The binder covers a surface of a DUF4352 domain-containing protein from Limosilactobacillus that is formed mostly by loops, with a few strand and helix residues among them. Several glutamates give this surface an acidic character, and they are interspersed with polar and hydrophobic side chains. The binder is a helical minibinder of 75 residues that presents its first two helices to the target.

Target sequence: MKVNHYKVAPNKWTSSVGPLRFKITSVEYQKMKKSEANKPDNSGIDEAYKELNNHYYQVKVNYLVKNSSKKAVNPQHTIWMPEADNGQEFSTEMPSPDGGAVDTIIGTEAINPGNSRSGSITMLSNHKFTVKHFKFSIEEVLGNEGNHIAKGGVAELK

Starting binder sequence: LQKQYIKLRKLAFLGRKTTPPVREEIKEIKHKIIGNLAEAEKNPNDEELQKKLIKEIDELLKEGMKIVKEDLKAQ

Predicted starting complex, target first:
Amino acid sequence: MKVNHYKVAPNKWTSSVGPLRFKITSVEYQKMKKSEANKPDNSGIDEAYKELNNHYYQVKVNYLVKNSSKKAVNPQHTIWMPEADNGQEFSTEMPSPDGGAVDTIIGTEAINPGNSRSGSITMLSNHKFTVKHFKFSIEEVLGNEGNHIAKGGVAELK
Amino acid sequence: LQKQYIKLRKLAFLGRKTTPPVREEIKEIKHKIIGNLAEAEKNPNDEELQKKLIKEIDELLKEGMKIVKEDLKAQ
Repeated sequence: MKVNHYKVAPNKWTSSVGPLRFKITSVEYQKMKKSEANKPDNSGIDEAYKELNNHYYQVKVNYLVKNSSKKAVNPQHTIWMPEADNGQEFSTEMPSPDGGAVDTIIGTEAINPGNSRSGSITMLSNHKFTVKHFKFSIEEVLGNEGNHIAKGGVAELK
Repeated sequence: LQKQYIKLRKLAFLGRKTTPPVREEIKEIKHKIIGNLAEAEKNPNDEELQKKLIKEIDELLKEGMKIVKEDLKAQ
């Protein structure tokens, strides 16, 4: 796949994990030059970013997450991790060669019952990768008090 | 509290790779951390409580990371 910069708009919902579903609104693939201007504005990525090559690969996924439960879901307490098509899981803790990720929803307030929230996750890697079969691994769906709402699972596009 | 949430996600990521008994132990540690984070967020202006909860969270994160790293090394 030849990728300098391109974007697709699936506009499709994942499978559910408990009360959570994700609508993948766009996926943007971009080959990046390492720079302060291009570094995501989140200190959680700092260690992984140092380990990236001078040119690296970025995939940005924009999504809408819907909470269909009668309880607020807290995105900071509910741990979810994106997985690329090749099986690479992303987190802020593993520098090169696996890269790292940041998600804008993490710094946001709870998702109230019945409501949706826009989010954006940016994955960075020294290796080219794709997310055609988007997967979010979710450990457990938790509320504001750390209260259990639902078992975890994998939210995925078919 | 952002730093603590970042470390929590790191602990969660590595914890997924541990053996089942250790994974359960890490799950309990994560729940304690999240409970303390929730309490700290509930009381943003209580400086003494904030210091106490942050210290407890940092100790739990340290404990969890040690357990995870030892289990991964043993594999």

All structures and binding effects described here are computed predictions, and none is an experimental result. Each trial is compared with the incumbent, the best design up to that point, which is initially the starting binder.

## Trial 1: K27H

The edit K27H leaves predicted affinity essentially unchanged. On the binder's second helix, K27 only grazes target E140, and histidine does the same. The lysine has no salt bridge to lose, which may explain the indifference. The starting design remains the incumbent.

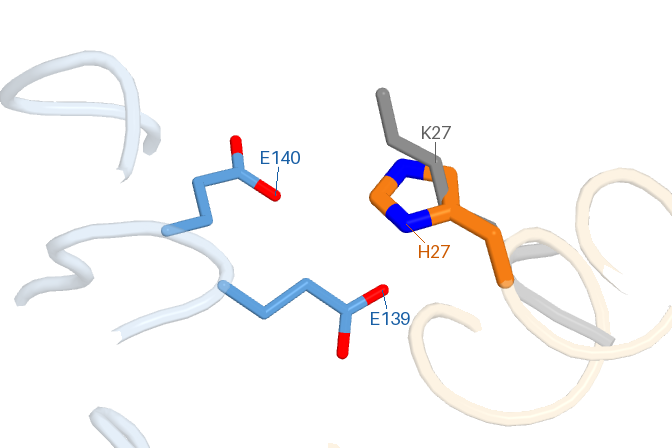
K27H is shown near target E139 and E140, with the old side chain in gray, the new one in orange and target residues in blue. Throughout, dashed lines are the polar contacts of just the one model drawn; the text counts only contacts that most of the models share.

## Trial 2: L8T

With L8T, in the first helix, predicted affinity decreases. Leucine has no persistent target contact here, and threonine makes only a marginal one with target I79, so the contacts do not explain the loss. One possibility is that the smaller, β-branched threonine supports the helix less well. L8 is retained.

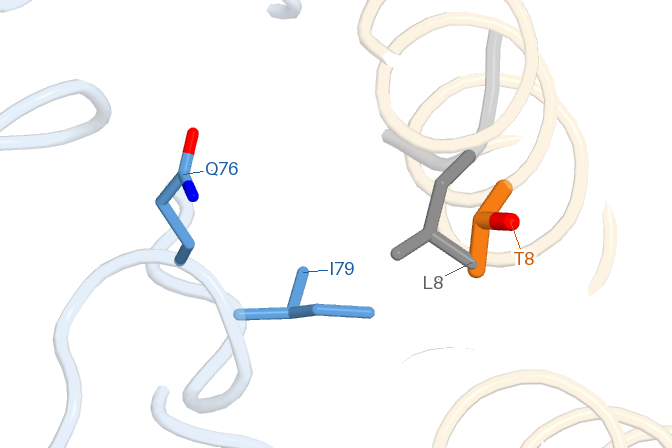
L8T is shown with target Q76 and I79.

## Trial 3: Y5W

Y5W is expected to reduce affinity. Binder Y5, near the start of the first helix, lies against the target loop residues Q76 and H77 and forms a hydrogen bond with H77. Tryptophan still touches both but lacks that bond, and binder K10 also loses contact with target E93. A larger aromatic surface seems not to compensate for the tyrosine hydroxyl, and the edit is dropped.

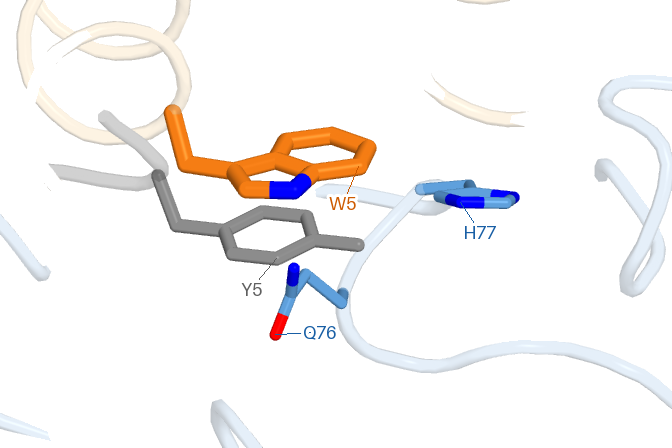
Y5W is shown with target Q76 and H77.

## Trial 4: Q50N

For Q50N, the predicted effect is neutral. The position belongs to the binder's third helix, where neither amide side chain makes lasting contact with the target. Shortening it leaves the incumbent in place.

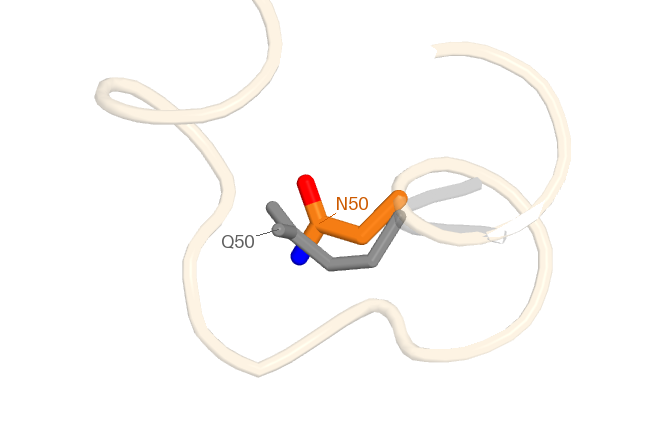
Q50N is shown with the old binder superimposed on the new pose and no target residue near enough to draw.

## Trial 5: Y5N/A38T

Predicted affinity decreases with Y5N/A38T. The short asparagine scarcely reaches target Q76 and H77 and loses the hydrogen bond to H77. On the second helix, threonine rests against target E145 as alanine does. The contacts point toward position 5, but the edits are not separated, and neither is carried forward.

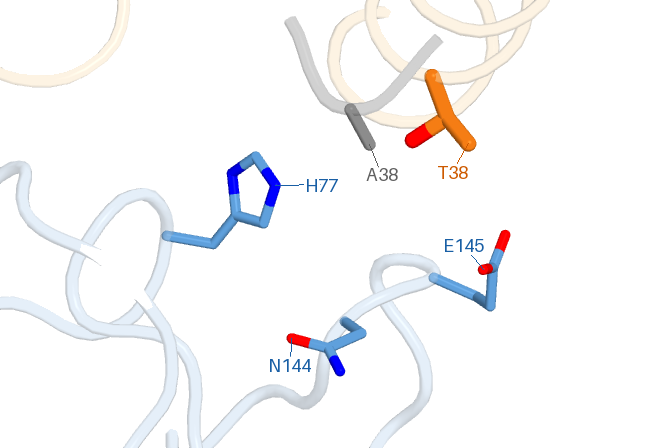
A38T is shown with target H77, N144 and E145.

## Trial 6: F13I

The predicted effect of F13I is negative. From the first helix, the phenylalanine ring spans target M81, E89, S91 and M94, whereas isoleucine reaches only M81 and S91. The salt bridge between binder R16 and target E89 also disappears. Hydrophobicity alone appears insufficient at this site, which probably needs the breadth of the ring. F13 stays.

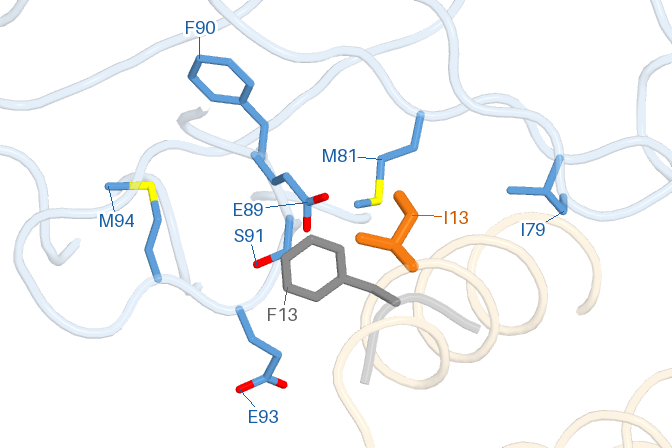
F13I is shown with target residues including M81, E89, S91 and M94.

## Trial 7: K10F

K10F is expected to enhance affinity. The first-helix lysine touches target E93 without forming a salt bridge, and phenylalanine keeps that contact while extending to P95. Aromatic rings often pair well with proline, so better nonpolar packing along this loop is a plausible cause. Nearby, binder R9 gains a hydrogen bond to the backbone of target P75, and binder F13 trades contact with target M94 for F90. This design becomes the incumbent.

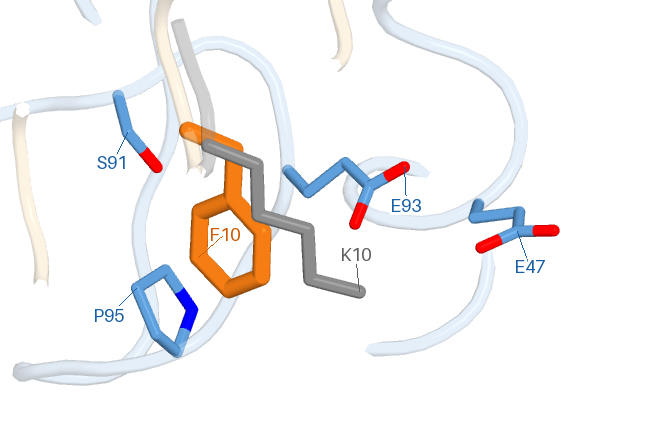
K10F is shown with target E47, S91, E93 and P95.

## Trial 8: Y5R

On introducing Y5R, predicted affinity decreases sharply. Arginine lies along target Q76 and forms a hydrogen bond with it, but gives up H77 altogether. Every replacement tried here loses the hydrogen bond to H77, which suggests that tyrosine's value lies in both covering that histidine and bonding to it. The K10F design remains the incumbent.

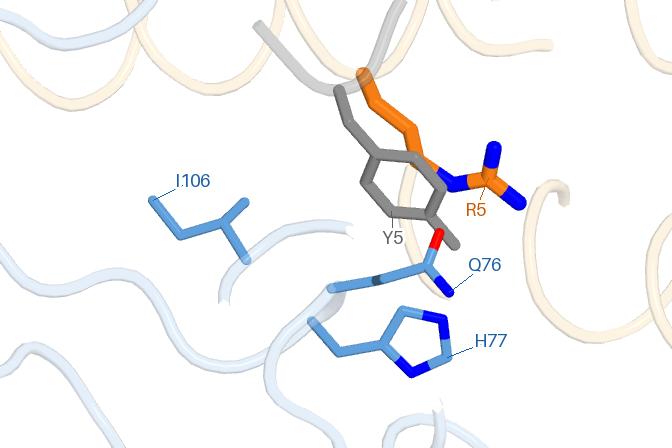
Y5R is shown with target Q76, H77 and I106.

## Trial 9: A12V/K27H

Predicted affinity increases with A12V/K27H. Valine preserves the first-helix contact with target I79 and, being larger than alanine, also reaches E139. H27 forms a hydrogen bond with target E139, in place of the lysine's glancing contact with E140. Along the second helix, binder K30 gains packing against target E139 and a salt bridge with E140, while binder H31 meets target L142. Binder R9 loses its contacts with target P75 and I106.

The second helix thus appears to sit more closely against the target. K27H alone is neutral in the starting background, which hints at a role for valine, but A12V is never tested alone and the edits may cooperate. Both join K10F in the new incumbent.

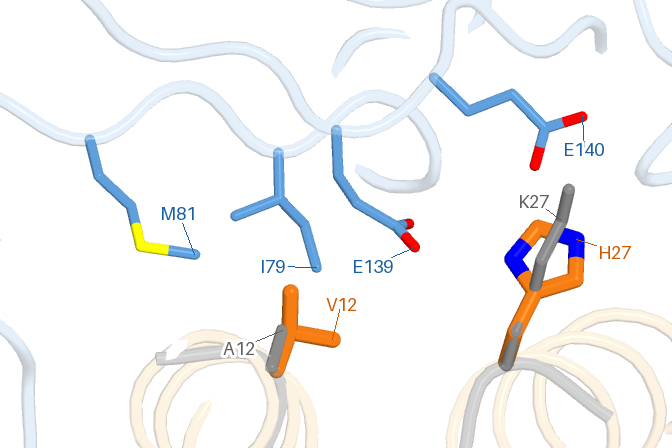
A12V/K27H is shown with target I79, M81, E139 and E140.

## Trial 10: R16E/I34V

The pair R16E/I34V is expected to reduce affinity. In the first helix, glutamate keeps the arginine's contact with target M81, but forfeits the salt bridge to E89 and brings a negative charge close to E139. In the second helix, valine touches target H77 and L142 as isoleucine does, although binder H31 loses L142. Charge reversal is a plausible cause, but a cost from the smaller valine cannot be excluded. Neither edit is kept.

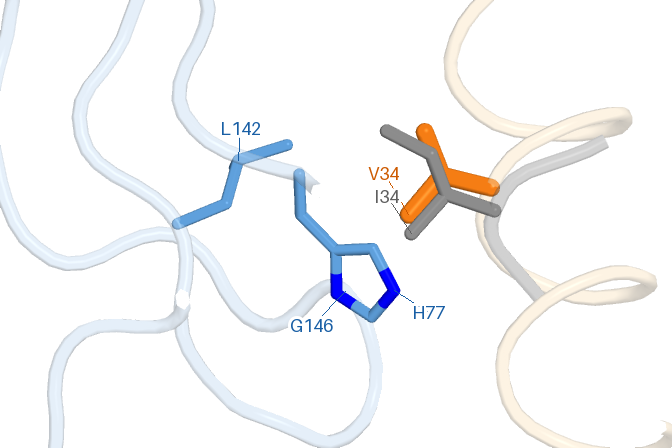
I34V is shown with target H77, L142 and G146.

## Trial 11: I34L

For I34L, the predicted effect is strongly negative. Isoleucine contacts both target H77 and L142, while leucine retains only H77. Binder H31 also loses target L142, and binder L8 loses the contact it has in the incumbent with target I79. Since the two side chains are isomers, the result suggests a requirement for shape, with branching near the backbone helping to seat the second helix. I34 is retained.

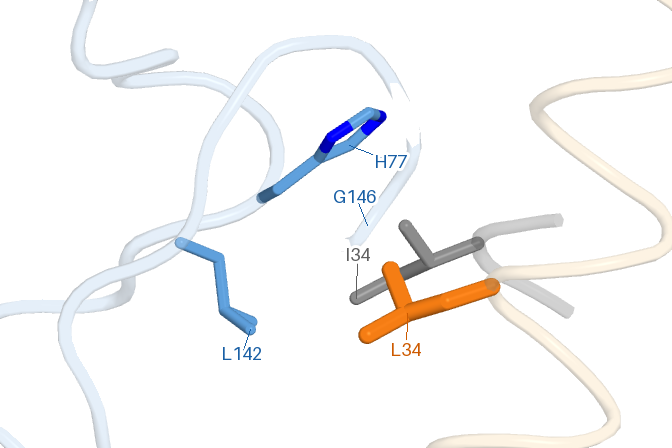
I34L is shown with target H77, L142 and G146.

## Trial 12: K42N

K42N causes predicted affinity to decrease. Late in the second helix, binder K42 lies against target E145 and forms a salt bridge with it. Asparagine offers a hydrogen bond instead, and this short, neutral side chain apparently cannot replace the combination of charge and packing. The incumbent stands.

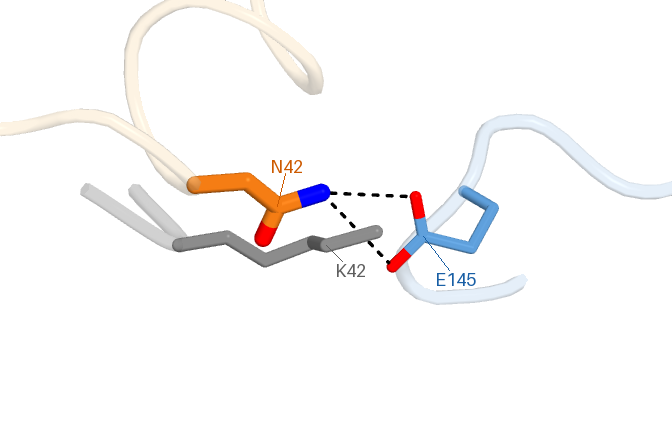
K42N is shown with target E145.

## Trial 13: R16F/K42H

R16F/K42H is expected to reduce affinity substantially. Phenylalanine abandons target M81 and E89 to lie against E139, and histidine only brushes target E145, so the salt bridges at both positions are lost. The incumbent's backbone hydrogen bond between binder I6 and target T92 also goes, as does the contact of binder H31 with target L142. Removing positive charge from this acidic surface is probably costly, though the share of each edit is unknown. Both are discarded.

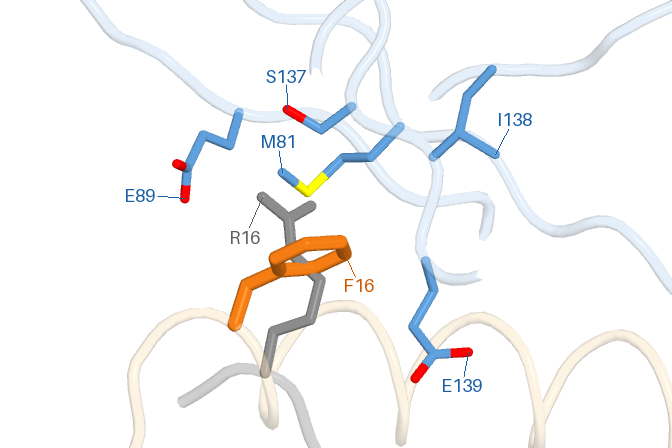
R16F is shown with target M81, E89, S137, I138 and E139.

## Trial 14: I34K

With I34K, predicted affinity decreases steeply. The variant has no reliably modelled binding arrangement, so its contacts cannot be interpreted. A charged lysine is presumably ill suited to the space that isoleucine fills against target H77 and L142, despite the glutamates nearby. The incumbent is unchanged.

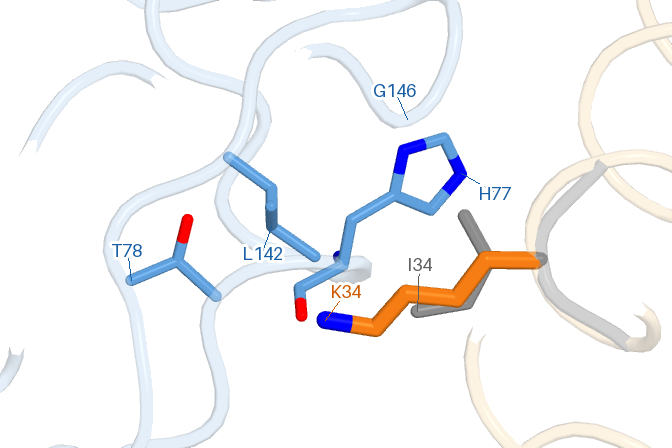
I34K is shown with target H77, T78, L142 and G146, the variant being superimposed on the earlier design's pose.

## Trial 15: R16G

The predicted effect of R16G is negative. Glycine loses both the packing against target M81 and the salt bridge with E89, and the backbone hydrogen bond between binder I6 and target T92 disappears. This single edit supports a contribution from arginine itself, consistent with the paired edits at this position, although glycine may also loosen the helix. R16 stays.

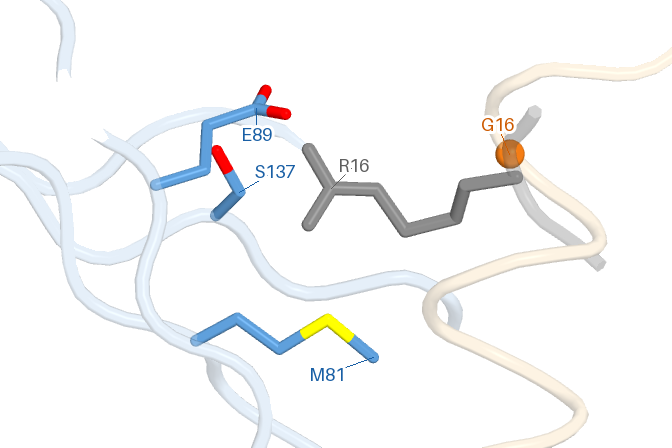
R16G is shown with target M81, E89 and S137.

## Trial 16: F10K

Predicted affinity decreases when F10K restores the original lysine. In the incumbent, F10 lies along target T92, E93, M94 and P95. Lysine contacts only E93, this time with a salt bridge, and the backbone hydrogen bond between binder I6 and target T92 is lost. Broad coverage of the loop appears to be worth more here than a charge pair, and F10 is retained.

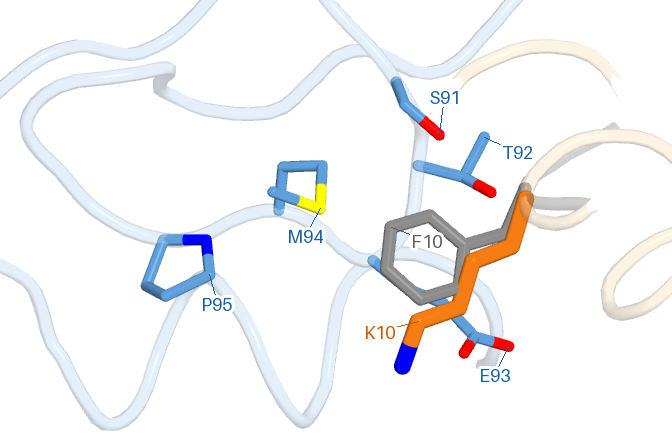
F10K is shown with target S91, T92, E93, M94 and P95.

## The resulting design and the target's preferences

The best design overall is the incumbent from trial 9, carrying K10F/A12V/K27H. Its predicted affinity is much higher than that of the starting binder, and its interface is modelled with confidence.

Final binder sequence: LQKQYIKLRFLVFLGRKTTPPVREEIHEIKHKIIGNLAEAEKNPNDEELQKKLIKEIDELLKEGMKIVKEDLKAQ

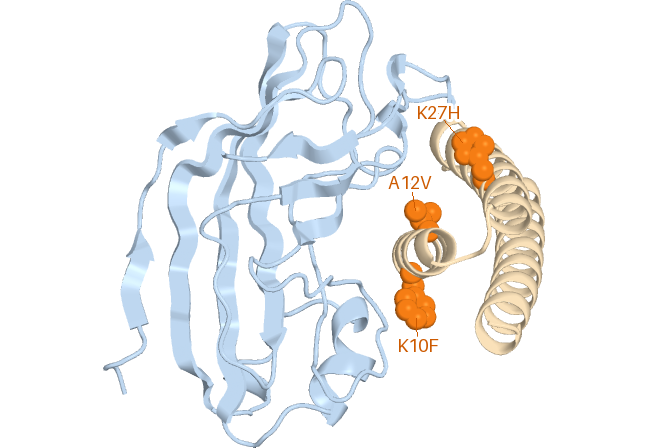
The final complex is shown with the target in pale blue, the binder in pale orange and the side chains that differ from the start as orange spheres.

On the binder's first helix, the predictions favor aromatic residues with distinct roles: Y5 to cover and hydrogen-bond to target H77, F10 to lie along the target loop from T92 to P95, and F13 to span target M81 and the stretch from E89 to M94. Leucine is preferred to threonine at position 8. On the second helix, they favor the particular shape of I34 against target H77 and L142. Binder V12 and H27, which both meet target E139, are supported as a pair.

The predictions also favor long, positively charged side chains where these form salt bridges, at binder R16 with target E89 and at binder K42 with target E145. Binder K17 and K30 form further bridges, but are untested. The acidic surface does not reward positive charge everywhere, however. The changes to avoid are basic residues at binder positions 5, 10 and 34, loss of the ring at 13, leucine in place of isoleucine at 34, and removal of the charge at 16 or 42.